The target is a Nudix hydrolase domain-containing protein from Vibrionaceae.

Target sequence: MVDKVCPLLLRKQNREILLFKHPLAGVQLVKGTVEPFDCDFFSAAKRELAEESGIELVNHTTYLGAWESGFQEQRWHFVLCECEALPEHWVFHTQDDGGHDFEFFWHEVAKDISSNAHPVFQRALEQVREFIRIGACDVKSYEALFTA

Starting binder sequence: QSIEERLYELFRKHRNSPVFGRFLDFLDAMADLMEQRIRSSDVSDSERRRFRRAAEQFRAAIEAARNDPSDAAFEQLLAQFLYFRALRREILQ

A model of the two together, with the target as the first chain:
């Protein structure tokens, strides 16, 4: 079992989600492995978000839940990240895998991802819809339990 | 606002909704993460055994609250959470 963290950004009353296009692998959600040096899932989410997207200022984080992805025995931990207004789209150059330009854009949550994406990301989007439906995005402020 | 006050707010507001169950899942995942950190840390066998027992008791309290989100189950969960948190800080500092 490998634990991954997925920092999620939602806007327009949870109608839009931030995704990116990998030039070789297609559309994805930001995700990364939880490392031993991460103090908690909130720290891991902020670190991965900064490394993959360049977003360095996150005002609030909320743990939404864990999800068995069915892909490579990965368990994904979704963390809602609340940020100030971000551009409609931008490109961020990463150093991962020899350097790539990740193109970030806002996607309608209700709309399925195109076929240019690994199927796990469509299933992840479906799980995000479930978190929204059950009100998980409305729970606030328990992340402080693990920072003091 | 203290940690206890925040936990009581969460419990009172969400004890009868799926939100409380997801919070319990978060606590269980955090316990698992901390056990992984202890396994990779240079801690004594005595400290390792203390932490494992505390994690077992914490998980038992999580499951009790999941099965019956009573005031008594919540009070036990709170006590075990605070103990587990304090022990984590003692061992990993």
């Amino acid at each position: 079992m490998v634990d991954k963290v997925c920092p999620l950004l939602l806007r327009k009353q949870n109608r839009e989600i931030l995704l990116f296009k990998h030039p070789l692998a297609g559309v994805q959600l930001v995700k990364g492995t939880v490392e031993p040096f991460d103090c908690d899932f909130f720290s891991a989410a902020k670190r991965e978000l900064a490394e993959e997207s360049g977003i360095e200022l996150v005002n609030h984080t909320t743990y939404l839940g864990a999800w068995e992805s069915g892909f490579q025995e990965q368990r994904w931990h979704f963390v809602l990240c609340e940020c100030e207004a971000l551009p409609e789209h931008w490109v961020f150059h990463t150093q991962d895998d020899g350097g790539h330009d990740f193109e970030f854009f806002w996607h309608e949550v209700a709309k399925d991802i195109s076929s240019n994406a690994h199927p796990v990301f469509q299933r992840a989007l479906e799980q995000v819809r479930e978190f929204i439906r059950i009100g998980a995005c409305d729970v606030k402020s328990y992340e402080a339990l693990f920072t003091a | 606002q203290s940690i206890e006050e925040r936990l009581y707010e969460l419990f009172r507001k969400h004890r009868n909704s799926p939100v409380f169950g997801r919070f319990l899942d978060f606590l269980d995942a955090m316990a698992d993460l901390m056990e992984q950190r202890i396994r990779s840390s240079d801690v004594s066998d005595s400290e390792r055994r203390r932490f494992r027992r505390a994690a077992e008791q914490f998980r038992a309290a999580i499951e009790a609250a999941r099965n019956d989100p009573s005031d008594a189950a919540f009070e036990q969960l709170l006590a075990q959470f605070l103990y587990f948190r304090a022990l984590r800080r003692e061992i990993l500092q």

All structures and binding effects described here come from computation, and none has been measured in an experiment.

## Mutant 1

What happens when the binder takes F26Y and D28E, both in helix 2? The starting design, our first baseline, cannot be placed reliably on the target, so neither Phe26 nor Asp28 has known partners.

The pair is predicted to be neutral. The mutant's position is just as uncertain, leaving no contacts to interpret, and the baseline stays.

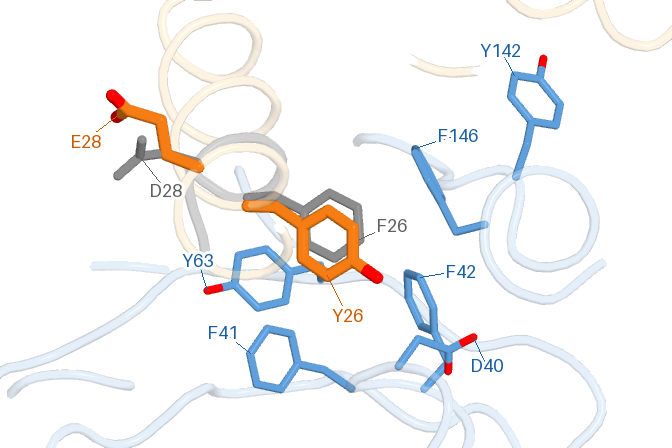
F26Y and D28E near the target's Phe41, Phe42 and Tyr63, with old side chains gray, new ones orange and target residues blue. Throughout, dashed lines are the polar contacts of just the one model drawn; a bond that most other predictions lack is treated as absent in the text.

## Mutant 2

How does the binder respond to L7R and K13N in helix 1? Leu7 and Lys13 likewise have no assignable contacts.

This mutant is predicted to bind more tightly and becomes the baseline. It settles into a defined position, with Arg7 lying against the target's Leu145 and hydrogen bonding to its backbone. Asn13 finds no lasting partner. Arginine's reach and hydrogen-bond donors probably help, though neither substitution is tested alone.

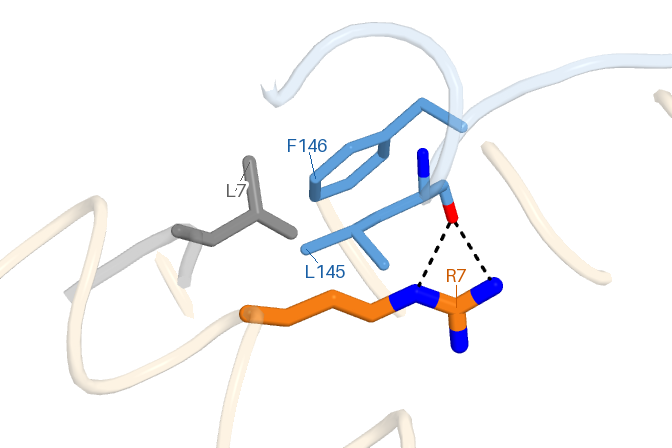
L7R beside the target's Leu145 and Phe146.

## Mutant 3

What do V19H, R22I and A29G do to helix 2? Val19 touches the target's Val139, Arg22 its Ile134 and Ala136, and Ala29 its Phe41.

Predicted binding is weaker, and the baseline is kept. The binder no longer docks reliably. Glycine removes a methyl group and tends to loosen helices, while isoleucine lacks arginine's reach, but the three effects cannot be separated here.

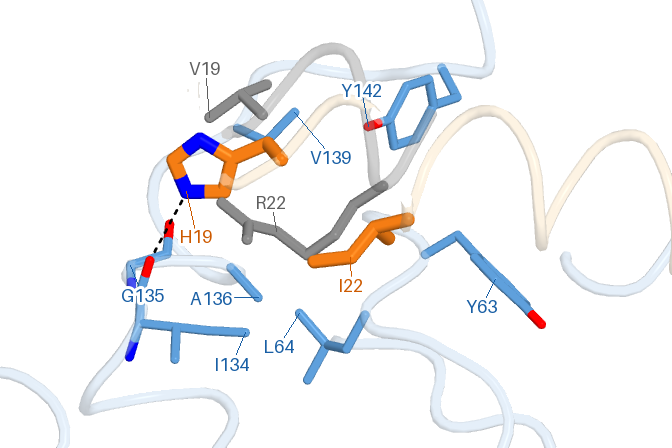
R22I and V19H near the target's Ile134, Ala136 and Val139.

## Mutant 4

What follows from L33K in helix 2 with R89L in helix 4? Leu33 rests on the target's Phe41, whereas Arg89 has no consistent partner.

The combination is predicted to be strongly deleterious and is dropped. No dependable binding position remains. A charged lysine may be a poor neighbor for the Phe41 ring, although R89L could also contribute.

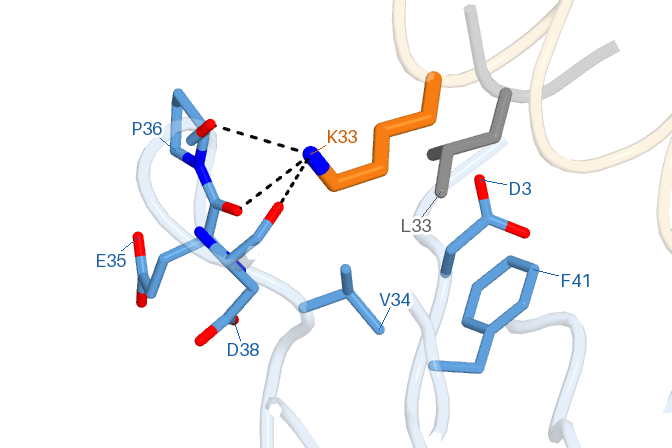
L33K among the target's Val34, Pro36, Asp38 and Phe41.

## Mutant 5

What is the effect of R85T alone? Arg85, in helix 4, hydrogen bonds to the backbone of the target's Thr147, near the C terminus.

The substitution is predicted to impair binding, so Arg85 stays. The mutant's placement becomes uncertain. Threonine is probably too short to reach that backbone, and it lacks a positive charge to complement the chain end.

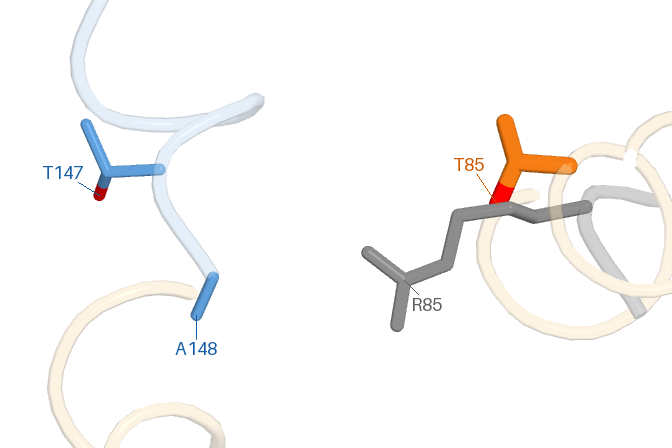
R85T next to the target's Thr147 and Ala148.

## Mutant 6

How does the binder fare with L10I and V19H? Leu10, in helix 1, contacts the target's Tyr142, and Val19 contacts its Val139.

Predicted binding is much stronger, and both substitutions enter the baseline. Ile10 meets the target's Ala144 and Leu145, while His19 spans Gly135 and Val139. The binder's Arg7 adds a hydrogen bond to the Thr147 backbone, Phe11 reaches Leu145 and Phe26 reaches Tyr142, although Phe23 and Leu27 leave Phe146. The pair seems to seat helix 1 better against the target's C-terminal segment. V19H also appeared in mutant 3, so its companions there may have caused that decline.

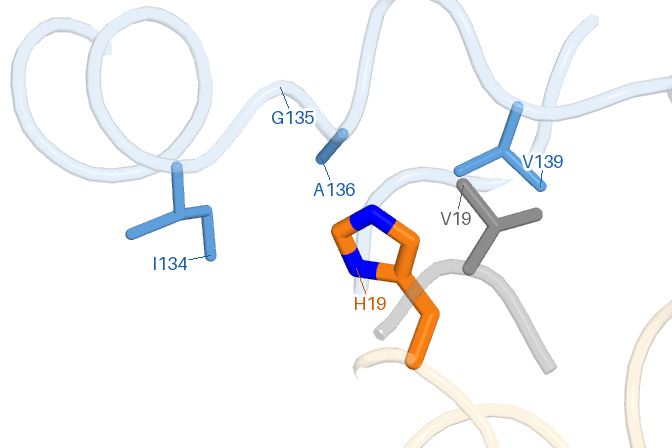
V19H beside the target's Gly135 and Val139.

## Mutant 7

What comes of combining R7E, F26I and F81M? Arg7 bonds to the target's backbone at Leu145 and Thr147. Phe26 nestles among the target's Phe41, Phe42, Tyr63, Tyr142 and Phe146, and Phe81, in helix 4, touches its Leu145 and Phe146.

This mutant is predicted to bind far more weakly and is set aside. It has no well-defined place on the target. Glutamate cannot donate arginine's hydrogen bonds, and rings are removed from a hydrophobic patch, so any of the substitutions could be responsible.

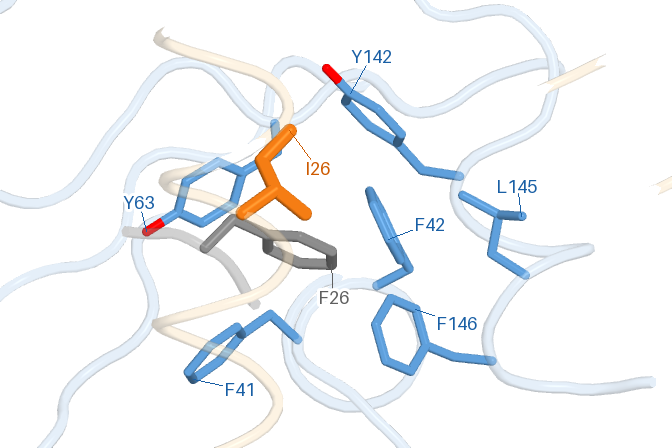
F26I within the target's Phe41, Phe42, Tyr63, Tyr142 and Phe146.

## Mutant 8

Where do H14M and F23W lead? His14, in helix 1, hydrogen bonds to the backbone of the target's Lys140 and touches Tyr142. Phe23, in helix 2, contacts the target's Tyr142 and Leu145.

The pair is predicted to be deleterious, leaving the baseline unchanged. Met14 retains Tyr142 but cannot make the hydrogen bond, and Trp23 only grazes Leu145. The binder's Phe26 also loses Tyr142, suggesting that tryptophan's bulk disturbs the fit. New backbone bonds from its Arg37, Arg85 and Arg89 apparently do not compensate.

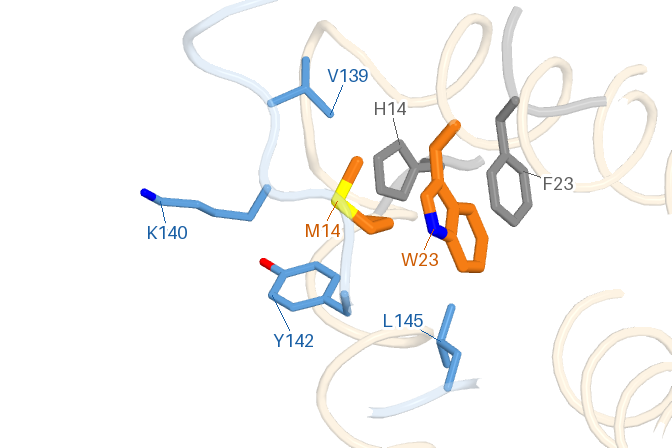
H14M and F23W near the target's Lys140, Tyr142 and Leu145.

## Mutant 9

What do R7K and F11N change in helix 1? Arg7 and Phe11 both lie against the target's Leu145, and Arg7 also bonds to the backbone of Leu145 and Thr147.

Together they are predicted to impair binding, and neither is retained. Lys7 still touches Leu145 but makes neither hydrogen bond. Asn11 meets the target's Tyr142 instead, and the binder's Ile10 slips off Ala144 and Leu145. Positive charge alone may be insufficient at position 7, though losing the Phe11 ring could matter as much.

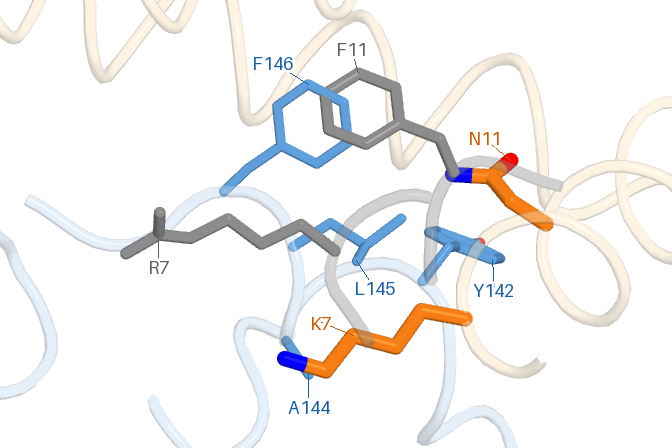
R7K and F11N near the target's Tyr142 and Leu145, with the old binder superimposed on the new pose.

## Mutant 10

What does Q36R do by itself? Gln36, in helix 2, hydrogen bonds to the target's Asp3.

The substitution is predicted to be beneficial and joins the baseline. Arg36 forms a salt bridge with Asp3. That attraction presumably outweighs the repulsion from the target's nearby Arg75.

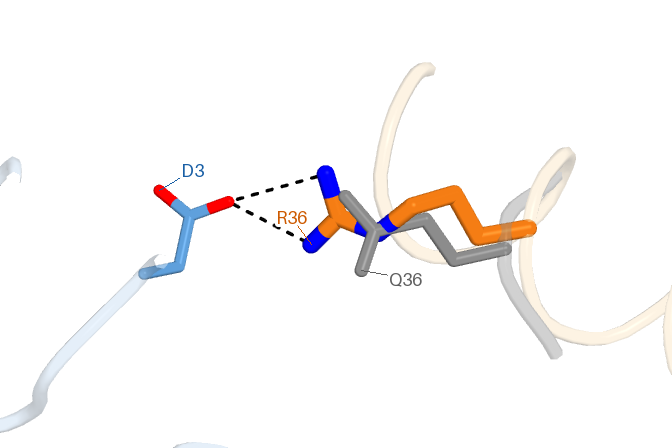
Q36R beside the target's Asp3.

## Mutant 11

How do F23L, L33H and R49A act together? Phe23 touches the target's Tyr142 and Leu145, and Leu33 its Val34, Asp40 and Phe41. Arg49, in helix 3, makes no persistent contact.

The trio is predicted to improve binding greatly and sets a new baseline. His33 fits against the target's Val34, Pro36, Asp38 and Phe41 and hydrogen bonds to the Asp38 backbone. Leu23 keeps Tyr142, and Ala49 remains uninvolved. The binder's Ile3 and Arg7 gain contact with Ala144, while Arg36 no longer crowds the target's Arg75.

Histidine may suit this loop because, unlike lysine, it offers a flat, mostly uncharged ring along with a hydrogen-bond donor. A smaller residue 23 may also ease the fit, but no substitution can be credited individually.

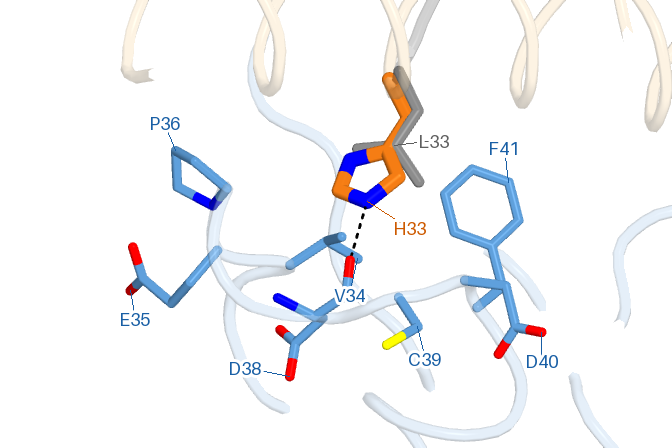
L33H against the target's Val34, Pro36, Asp38 and Phe41.

## Mutant 12

What results from F26Y with A29G? Phe26 now contacts the target's Phe41, Phe42, Tyr63, Tyr142, Leu145 and Phe146, and Ala29 touches Phe41.

Predicted binding is much weaker, so the baseline holds. Tyr26 keeps only Phe42 and Tyr63, Gly29 merely brushes the target, and helix 1 loses its hold on the target's Ala144. The hydroxyl may fit poorly in the aromatic pocket, and glycine may loosen the helix. F26Y was part of neutral mutant 1, but that design had no defined interface to disrupt.

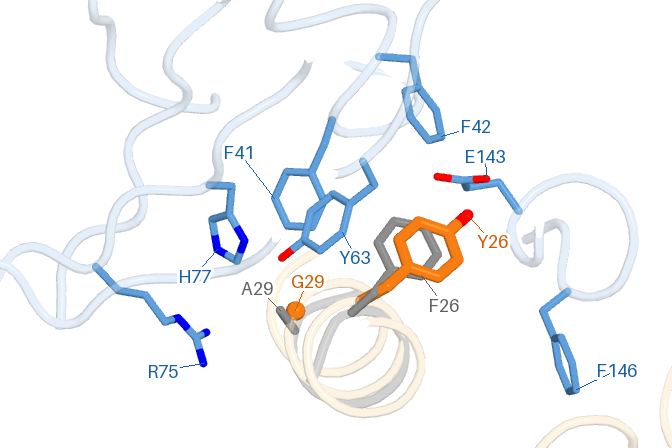
F26Y and A29G near the target's Phe41, Phe42, Tyr63 and Arg75.

## Mutant 13

What if F26Y is paired with R22I instead? Phe26 occupies the aromatic pocket, while Arg22 hydrogen bonds to the backbone of the target's Leu64 and lies along Gly65 and Ile134.

This pairing is predicted to be highly deleterious and is not kept. Ile22 touches only the target's Ala136. Tyr26 meets Phe42, Tyr63 and Glu143, again losing Phe41, Tyr142, Leu145 and Phe146. The repeated pattern suggests that tyrosine sits badly here, although R22I confounds the comparison.

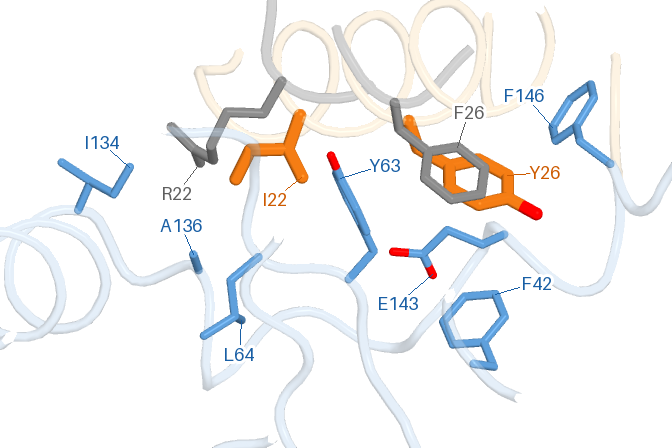
F26Y and R22I near the target's Phe42, Tyr63, Leu64 and Ala136.

## Mutant 14

How do H19I and M30V affect helix 2? His19 contacts the target's Gly135 and Val139, and Met30 its Asp40, Phe41 and Phe146.

The mutant is predicted to bind much more weakly, and the baseline stands. Ile19 trades Gly135 for Tyr142, to which its backbone hydrogen bonds. Val30 scarcely reaches Phe41. Valine is probably too short to fill methionine's space between the target's rings, though both substitutions may contribute.

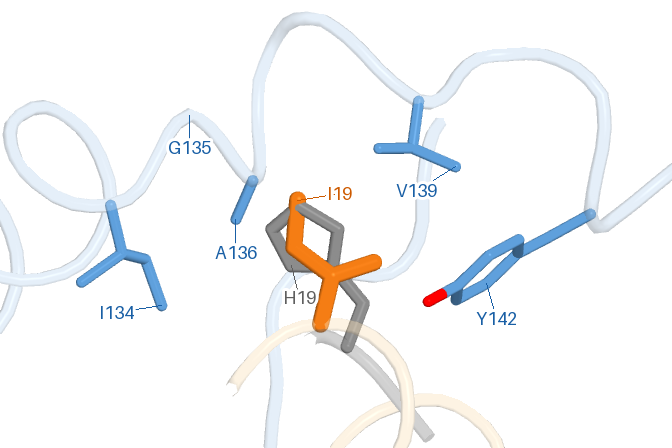
H19I beside the target's Gly135, Val139 and Tyr142.

## Mutant 15

What does R22I do with no other substitution? Arg22 links to the target's Leu64 backbone and rests on Gly65 and Ile134.

On its own, it is predicted to impair binding severely, so Arg22 remains. Ile22 touches the target's Tyr63 in place of those partners, and the binder's Ile3 and Ile10 lose Ala144 and Tyr142, respectively. Arginine's length and polar tip appear to help position the whole binder. R22I could therefore account for much of the decline in mutants 3 and 13.

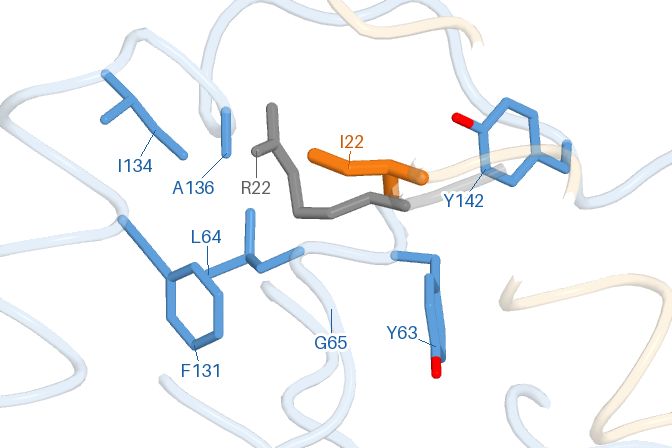
R22I near the target's Tyr63, Leu64, Gly65 and Ile134.

## Mutant 16

What do F11Y and H14R bring to helix 1? Phe11 touches the target's Leu145, while His14 contacts Val139 and Tyr142 and hydrogen bonds to the latter.

Predicted binding is far weaker, and both are discarded. Tyr11 has no stable partner, and Arg14 touches Tyr142 without the hydrogen bond or the Val139 contact. As with methionine earlier, a flexible chain seems a poor replacement for histidine's compact ring, though the added hydroxyl at position 11 may share the blame.

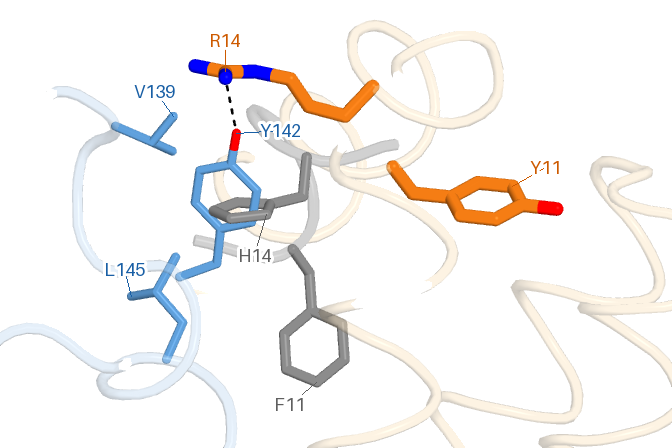
H14R and F11Y near the target's Val139, Tyr142 and Leu145.

## Mutant 17

What is the effect of R7V with I10H? Arg7 bonds to the target's backbone at Ala144 and Thr147 and touches Ala144 and Leu145. Ile10 lies against the target's Tyr142 and Leu145.

The pair is predicted to be strongly deleterious, and the baseline is retained. Val7 touches Tyr142 and Leu145 but cannot donate side-chain hydrogen bonds, and His10 moves to Val139. The binder's Phe11 loses Leu145 and His14 loses its bond to Tyr142, suggesting that helix 1 has shifted.

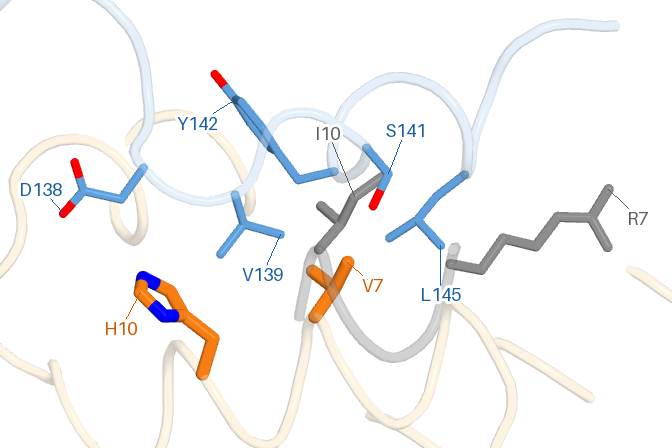
R7V and I10H near the target's Val139, Tyr142 and Leu145, with the old binder superimposed on the new pose.

## The resulting design

Mutant 11 is the best design overall. It carries L7R, L10I, K13N, V19H, F23L, L33H, Q36R and R49A, has a confidently modelled interface, and is predicted to bind much more tightly than the starting binder.

Final binder sequence: QSIEERRYEIFRNHRNSPHFGRLLDFLDAMADHMERRIRSSDVSDSERARFRRAAEQFRAAIEAARNDPSDAAFEQLLAQFLYFRALRREILQ

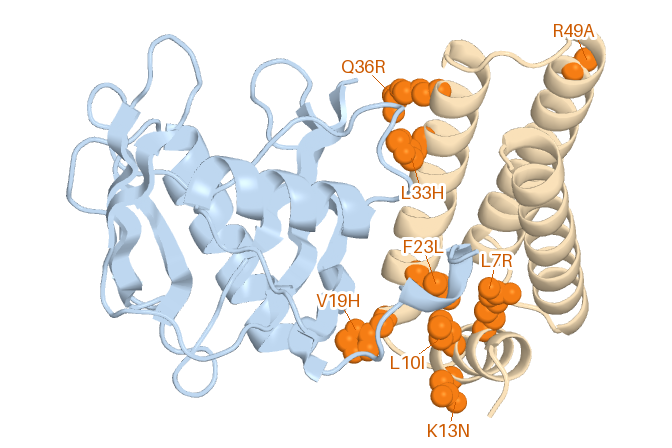
The final complex, with the target pale blue, the binder pale orange and side chains that differ from the start as orange spheres.

## What this target wants

The predictions favor a hydrophobic center. The binder's Phe26 sits among the target's Phe41, Phe42, Tyr63, Tyr142, Leu145 and Phe146. Nonpolar residues at binder positions 10, 11, 23, 27, 29, 30, 81 and 84 cover the surrounding surface.

Around that center, the predictions favor arginines that reach exposed backbone: binder Arg22 to the target's Leu64, and Arg7, Arg85 and Arg88 to its C-terminal stretch. Arg36 pairs with the target's Asp3. Single substitutions support positions 22, 36 and 85 most directly. Histidines at binder positions 14, 19 and 33 appear to suit the target's loops, with His14 and His33 adding hydrogen bonds to their ring contacts.

The predictions most clearly disfavor isoleucine at binder position 22 and threonine at 85. On evidence from combined substitutions only, they also argue against replacing Arg7 or the three histidines, adding hydroxyls to Phe11 or Phe26, placing a polar residue at 10 or 11, enlarging residue 23, and shrinking Phe26, Ala29 or Met30.